Tuning a nanobody against a Peribacillus recombinase family protein

A methionine sits partway along one helix of the target, with a leucine and a tyrosine a turn before it and a lysine and a valine a turn after. The target is a recombinase family protein from Peribacillus, possibly just one domain of it, and the binder is a nanobody of 112 residues.

Target sequence: MLIKTVAIYNRISRDNNESEDVLLNHRTITKRLCESKSYKYKLYEEIESGGKFEERKVLLQLLKDIAQGLYDGLVVVELSRIARDNLYSQMIAKVLEENDVPIITPSRIFNLNDESDRFMFDVSLTFI

Starting nanobody: EVQLVESGGGLVQAGGSLRLSCVASGITLSSNLIAWYRQPPGNERDWVATIFLSVTLYADSVKGRFTVSRDNAKNTLYLQMNSLEPEDTATYYCWDFINKIWGQGTLVTVSS

This is the structural model for those sequences.
Amino acid sequence: MLIKTVAIYNRISRDNNESEDVLLNHRTITKRLCESKSYKYKLYEEIESGGKFEERKVLLQLLKDIAQGLYDGLVVVELSRIARDNLYSQMIAKVLEENDVPIITPSRIFNLNDESDRFMFDVSLTFI
Amino acid sequence: EVQLVESGGGLVQAGGSLRLSCVASGITLSSNLIAWYRQPPGNERDWVATIFLSVTLYADSVKGRFTVSRDNAKNTLYLQMNSLEPEDTATYYCWDFINKIWGQGTLVTVSS
């Protein structure tokens, strides 16, 4: 799969006392990754409270944009920034799988249609 | 301004089928995170099914028997309930996760 245009998703949580400095650092990391791979990108950034999926309005909009075919990949600092809870992680994974959108991190690319990559995504919820 | 109105409930014999409707106004269902819940008599509300974009999720107790679908032209969410059992007796509600709005509910009674 050729990756040319990606979405960057960066999230911090007020519940974990994460400051905007953390968001700025994650923005730098993900932008640098995209620049090193010559990806065109758009930023989706979210500061959340409460941890409820329905209050992640930026993520919801991103999933809608992915379903419309706007992106070849989703760039995050780490898998745990996408998934928070088991029920909605299944929903997120299905949207990505149905649209053939891999998750791209600094360490590697995860394709959720691959059983071992899907297992790695699923277990990222267990260690939070 | 935002309203969800359920309908289609009634009395049905075990093994029967029923289709519930949830008509939305003031929002567009195709772009929202919407669910069906049910409240059995004397109990708390239980999650039944959720739909977002093309993705549907179901509670284990209804998987294979219930199907959620959406008609975007009518701004209506459906719950097709097949192979109904007495334990499916409940008031069924639509829930909009984004606007935090419940419908008024529609009563389903499954007789043995």

Every structure and binding outcome here is a computer prediction, and none is an experimental observation. Numbering runs straight along each chain, with no antibody scheme. Changes are always in the nanobody, and target residues are marked as such. Each variant is built on and compared with the reference, meaning the best design so far. At first that is the starting nanobody, which the model cannot place on the target with confidence.

The first variant combines S31→Y in CDR1, T50→V and L53→M in CDR2, and K100→N in CDR3, and it is less likely to bind, by the model. Neither it nor the reference has a trustworthy pose, so contacts cannot explain the difference.

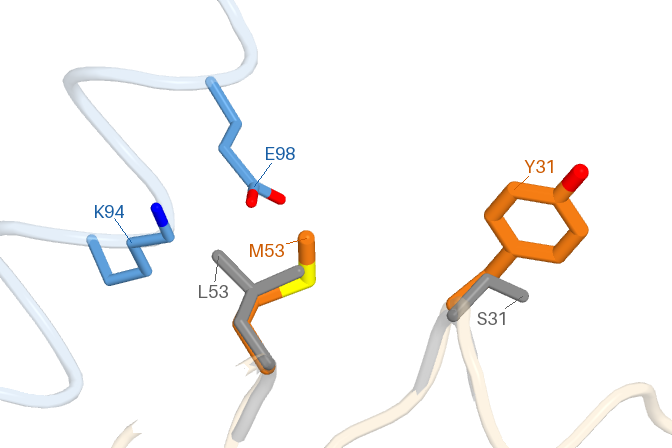
L53→M and S31→Y near target K94 and E98, with the old binder laid onto the new pose; in all close-ups, old side chains are gray, new ones orange and target residues blue. Here and below, any dashes link polar atoms that lie close in one sampled model; the text counts only contacts that most of the models share.

With L33→I, S54→Y, T56→E and I98→M, spread over all three loops, the model again finds binding less likely. The pose remains too uncertain to interpret, and the starting sequence stays the reference.

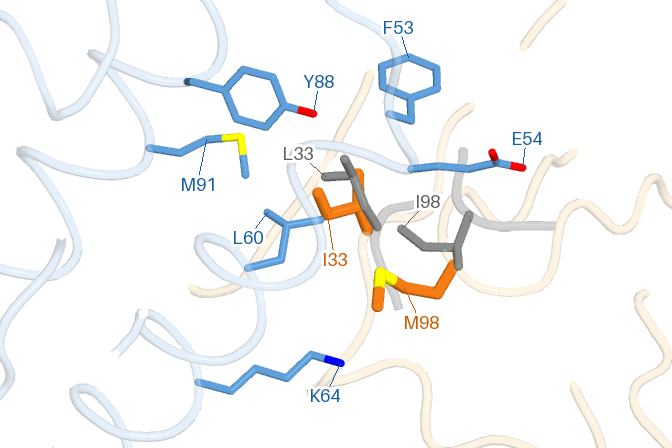
L33→I and I98→M, with target F53, E54, L60, K64, Y88 and M91.

F97→M, alone in CDR3, makes the nanobody far more likely to bind, by the model. A defined pose appears, with M97 resting against target E54. Methionine is still hydrophobic but is slimmer and more flexible than phenylalanine, so it may fit where a rigid ring cannot. This becomes the reference.

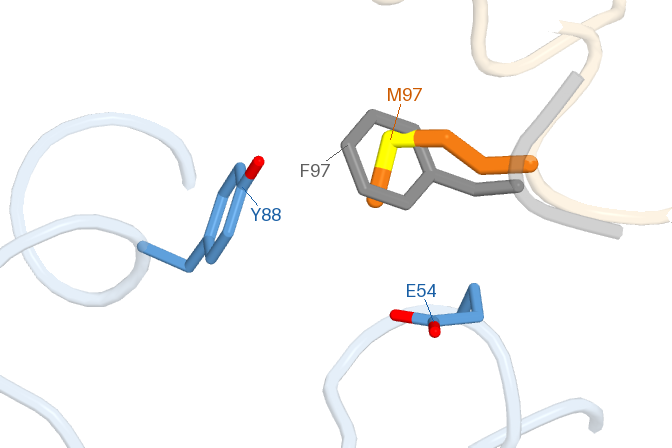
F97→M, with target E54 and Y88.

Next come S31→D, N32→L, S54→T and M97→E, which lower the predicted chance of binding. S31 had a backbone hydrogen bond to target K64 and S54 a hydrogen bond to target E98, while their replacements only graze those residues. Position 32 makes no lasting contact either way. E97 gives up the packing on target E54 and merely brushes target F53 and Y88. An acid placed near another acid is a plausible culprit, though the changes are not separated here.

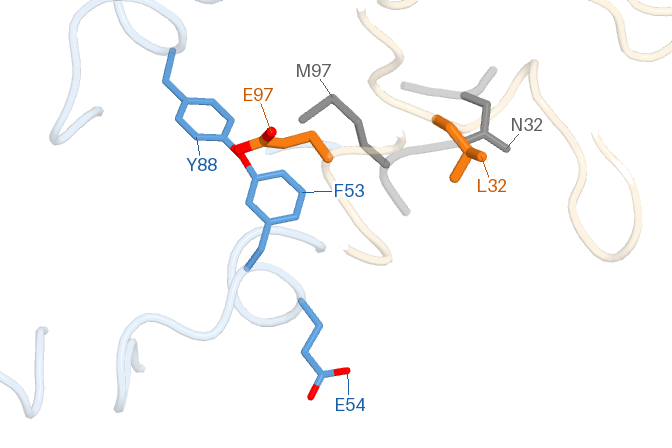
M97→E and N32→L, with target F53, E54 and Y88.

The model rates L33→A, T50→V and K100→M together as more likely to bind. In CDR1, L33 lay against target F53 and E54, whereas the smaller A33 meets target L60. In CDR2, T50 hydrogen-bonded to target Y88 and touched target M91; valine, similar in shape but lacking the hydroxyl, sits on target L87 and M91. In CDR3, K100 loses its salt bridge to target E55, and methionine lies along target E54 and E55 instead.

The framework joins in too, with Y37 against target F53, E44 in a salt bridge with target K52, and W47 hydrogen-bonded to target N86. Some CDR2 packing is lost, but a better overall fit seems to repay that and the surrendered polar bonds. All three changes pass into the reference.

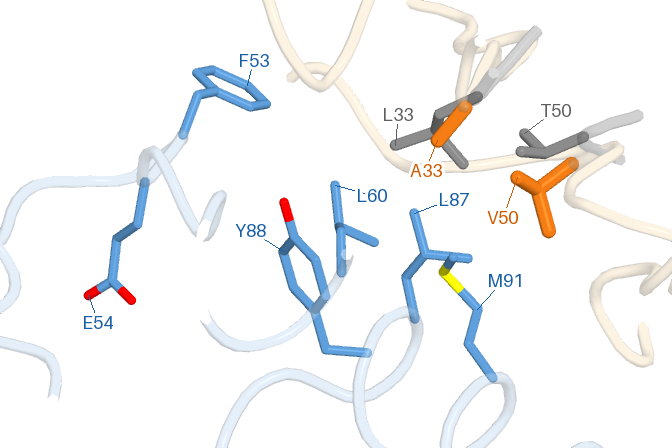
T50→V and L33→A, with target F53, E54, L60, L87, Y88 and M91.

L53→D, V55→K and W95→V give a variant that is less likely to bind, by the model. L53 and V55 had leaned on target K64 and K94, whose long carbon stems can support hydrophobic neighbors. Now D53 scarcely reaches target Q68, K55 hydrogen-bonds to target N99, and V95 in CDR3 loses the tryptophan's contact with target F53. The pose shifts, and Y37 and W47 find new partners while the E44 salt bridge breaks. The new contacts apparently do not replace the old.

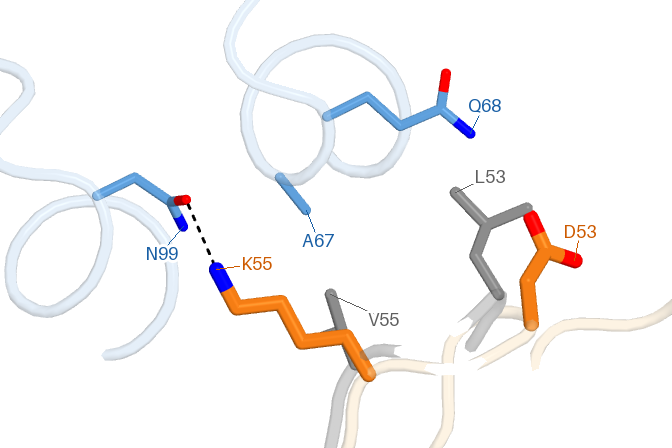
V55→K and L53→D, with target A67, Q68 and N99 and the old binder laid onto the new pose.

Making F52→D, L53→Q and L57→Q in CDR2 leaves predicted binding far less likely. In the reference, F52 nestles among target L60, L63, K64 and M91, L53 rests on target K64, and L57 covers target Q90, M91 and K94. With all three polar, no reliable pose remains. The likely reading is that this loop supplies the hydrophobic center of the interface.

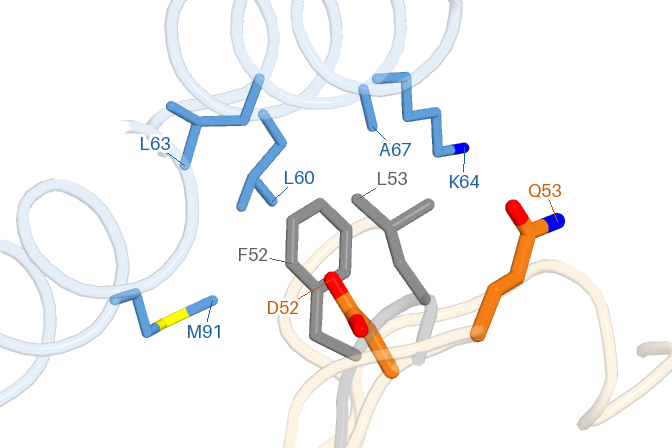
F52→D and L53→Q, with target L60, L63, K64, A67 and M91 and the variant laid onto the earlier design's pose.

A variant with A33→D, V50→Y, S54→A and L57→D is also far less likely to bind, by the model. D33 trades packing on target L60 for a salt bridge with target K64, and Y50 keeps the valine's partners, target L87 and M91. A54 loses a faint contact with target E98, while D57 abandons the leucine's broad packing and hardly touches target K94. The framework bonds to target K52 and N86 go as well. A new salt bridge does not rescue the set, perhaps because charges now sit where the target offers greasy surface.

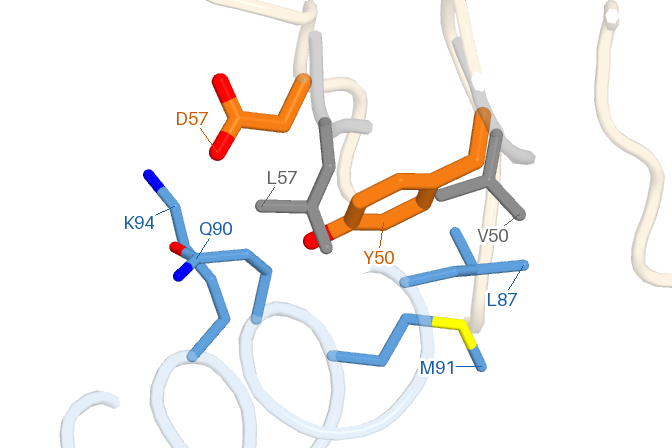
V50→Y and L57→D, with target L87, Q90, M91 and K94.

For S31→Y, F52→I, L53→A and L57→G, the modelled likelihood of binding drops steeply. The pose becomes uncertain, so neither the S31 backbone bond to target K64 nor the CDR2 packing can be traced. No charge is added this time, but the CDR2 side chains all shrink, which suggests that they need enough bulk as well as nonpolar character.

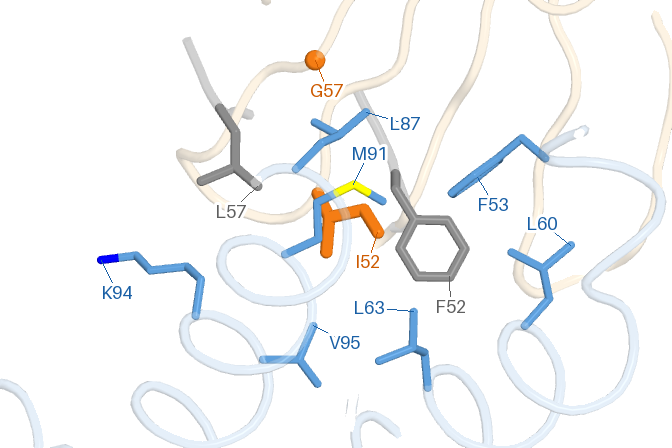
F52→I and L57→G, with target F53, L60, L63, L87, M91, K94 and V95.

A33→F, L53→P and W95→F make binding less likely, by the model. F33 reaches beyond the alanine's partner, target L60, to target L63, K64 and M91, exactly where F52 used to sit. F52 leaves target L60 and L63 for target K94 and V95, so the two rings appear to compete for one spot. Meanwhile P53 moves from target K64 to target A67, and F95 fails to hold target F53. More contact at one position need not mean a better interface.

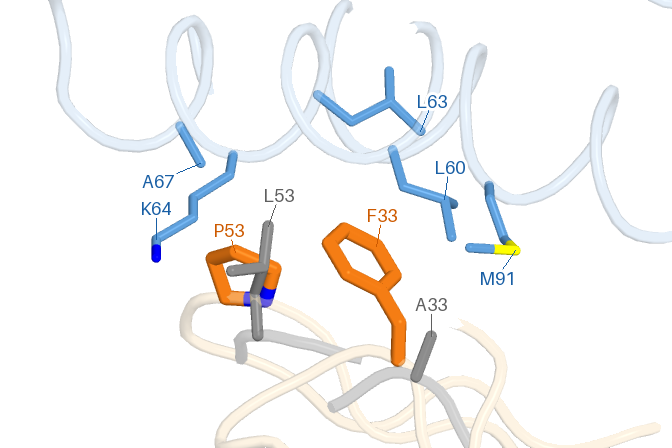
A33→F and L53→P, with target L60, L63, K64, A67 and M91.

Changing V50→M, F52→W, V55→P and L57→T sharply reduces the computed chance of binding. The original residues lined the target helix around L87, M91 and K94, and without them the model cannot settle on a pose. Larger side chains at 50 and 52 may crowd the site, proline may distort the loop, and threonine offers less hydrophobic surface than leucine, but none can be singled out.

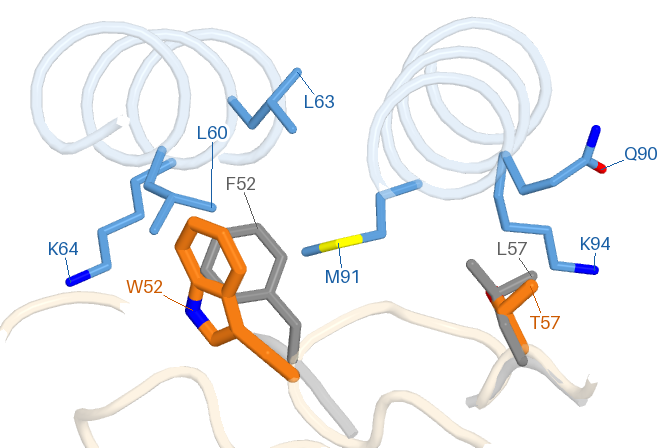
F52→W and L57→T, with target L60, L63, K64, Q90, M91 and K94 and the variant laid onto the earlier design's pose.

The combination L29→I, S31→D, I98→T and M100→Q is about as likely to bind as the reference, by the model. Position 29 stays off the target, and D31 retains the backbone bond to target K64, which needs no particular side chain. T98 only skims target K57 and L60, where isoleucine packed against target K57. Q100 still lies along target E55 and adds hydrogen bonds to the backbone of target F53 and E54. Gains and losses may cancel, and the reference stands.

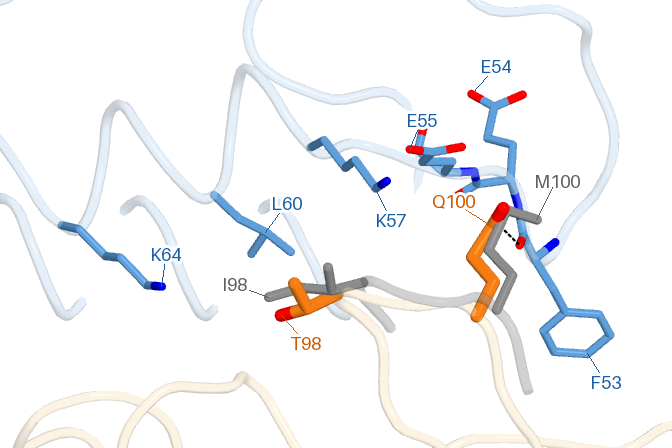
M100→Q and I98→T, with target F53, E54, E55, K57, L60 and K64.

S31→D by itself leaves the predicted chance of binding essentially unchanged. The backbone bond to target K64 fades to a glancing touch and no salt bridge forms, so that bond seems to matter little. The reference keeps its serine.

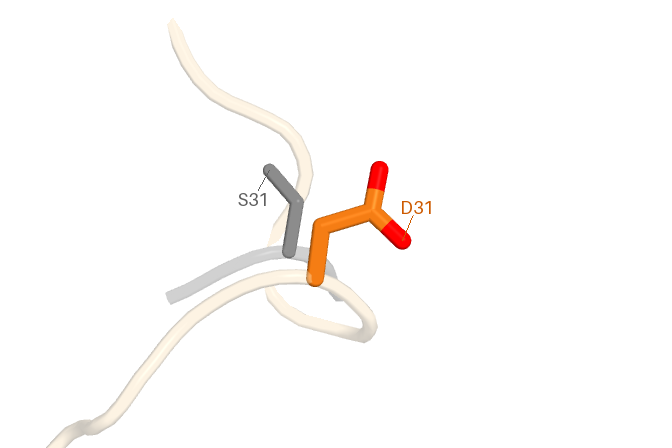
S31→D, with no target residue close enough to be drawn.

With I34→L, S54→T, W95→L and I98→T, the nanobody is more likely to bind, by the model. T54 hydrogen-bonds to target E98, which the serine only grazed. Position 34 has no steady target contact before or after. L95 gives up the tryptophan's hold on target F53, but M100 now reaches that ring, and T98 loosens the contact with target K57. The S31 and W47 hydrogen bonds disappear. The bond to target E98 may help, although S54→T did not form it in an earlier combination, so the credit belongs to the set. This is the new reference.

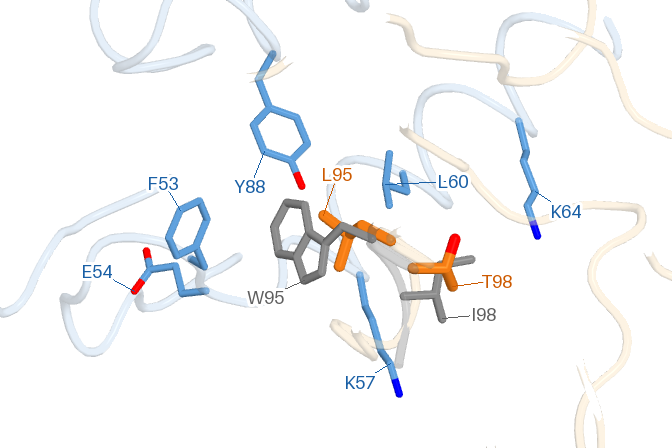
I98→T and W95→L, with target F53, E54, K57, L60, K64 and Y88.

After V50→T, M97→D and M100→Q, the model judges binding far less likely. V50 packed on target L87 and M91, but threonine scarcely meets target L87. M97, by now settled against target L87, Y88 and M91, gives way to an aspartate that hydrogen-bonds to and touches only target Y88. Q100 loses the methionine's contact with target F53, E54 and E55, and framework Y37, E44 and W102 let go of that same loop. Since Q100 was tolerated in an earlier set, polarity at 50 and 97 is the more tempting explanation.

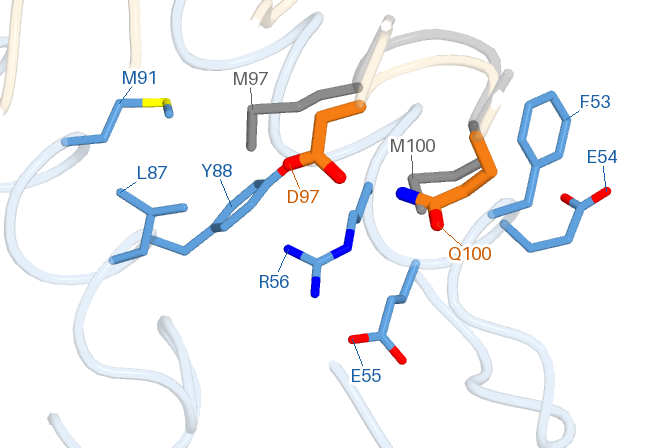
M97→D and M100→Q, with target F53, E54, E55, R56, L87, Y88 and M91.

N32→L alone makes binding neither more nor less likely, by the model. Neither side chain engages the target steadily, and the S31 backbone bond to target K64 returns without evident benefit, so the change is not kept. With S31→D also neutral, suspicion for the earlier loss involving both falls more on M97→E.

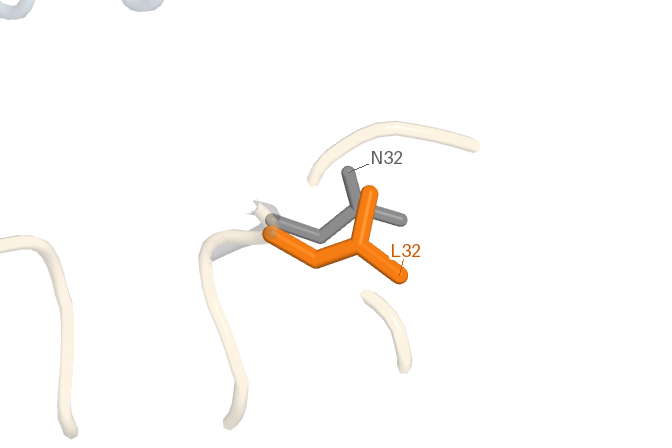
N32→L, with no target residue close enough to be drawn.

V50→Y, T54→D, V55→K and M97→Y yield a variant far less likely to bind, by the model. It has no dependable pose, so only the old contacts offer clues. Bulky rings replace the side chains that fitted against target L87 and M91, an acid replaces the hydrogen-bond partner of target E98, and a lysine replaces the valine beside target K94 and V95. Crowding and like-charge repulsion could both contribute.

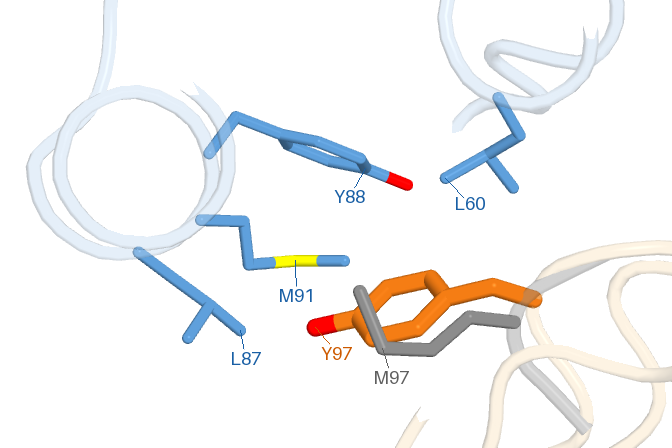
M97→Y, with target L60, L87, Y88 and M91 and the variant laid onto the earlier design's pose.

The best design overall carries L33→A, I34→L, T50→V, S54→T, W95→L, F97→M, I98→T and K100→M. By the model, it is far more likely to bind than the start, and its interface is confidently placed.

Final nanobody: EVQLVESGGGLVQAGGSLRLSCVASGITLSSNALAWYRQPPGNERDWVAVIFLTVTLYADSVKGRFTVSRDNAKNTLYLQMNSLEPEDTATYYCLDMTNMIWGQGTLVTVSS

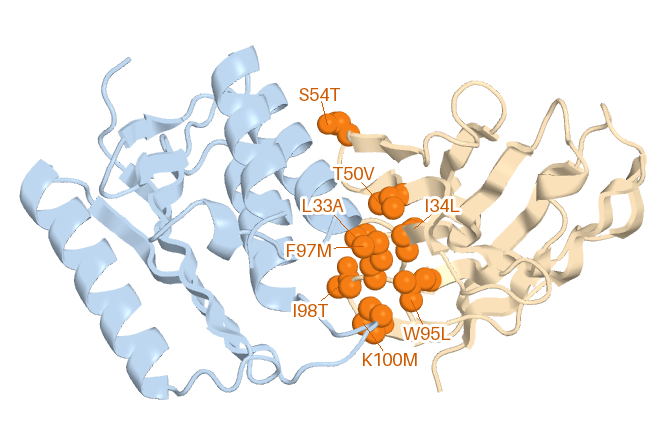
The whole final complex, with the target pale blue, the nanobody pale orange and side chains that differ from the start as orange spheres.

The predictions favor hydrophobic side chains of the appropriate size around target M91 and its neighbors L60, L63, L87 and Y88. That means phenylalanine at nanobody position 52, leucine at 57, a compact valine at 50, a small residue at 33 that leaves room for F52, and flexible methionine at 97, the only gain traced to a single change. L53 and V55 suit the stems of target K64 and K94, and T54 offers a hydroxyl to target E98. At the target loop from K52 to E55, the favored arrangement has M100 and framework Y37 and W102 around target F53, with framework E44 paired to target K52.

Positions 31 and 32 tolerate the single changes tried. The model disfavors combinations that put acids at 52, 57 or 97, add bulky rings at 33, 50 or 97, or shrink the hydrophobic CDR2 side chains, and a new salt bridge or hydrogen bond is not predicted to make up for losing that central packing.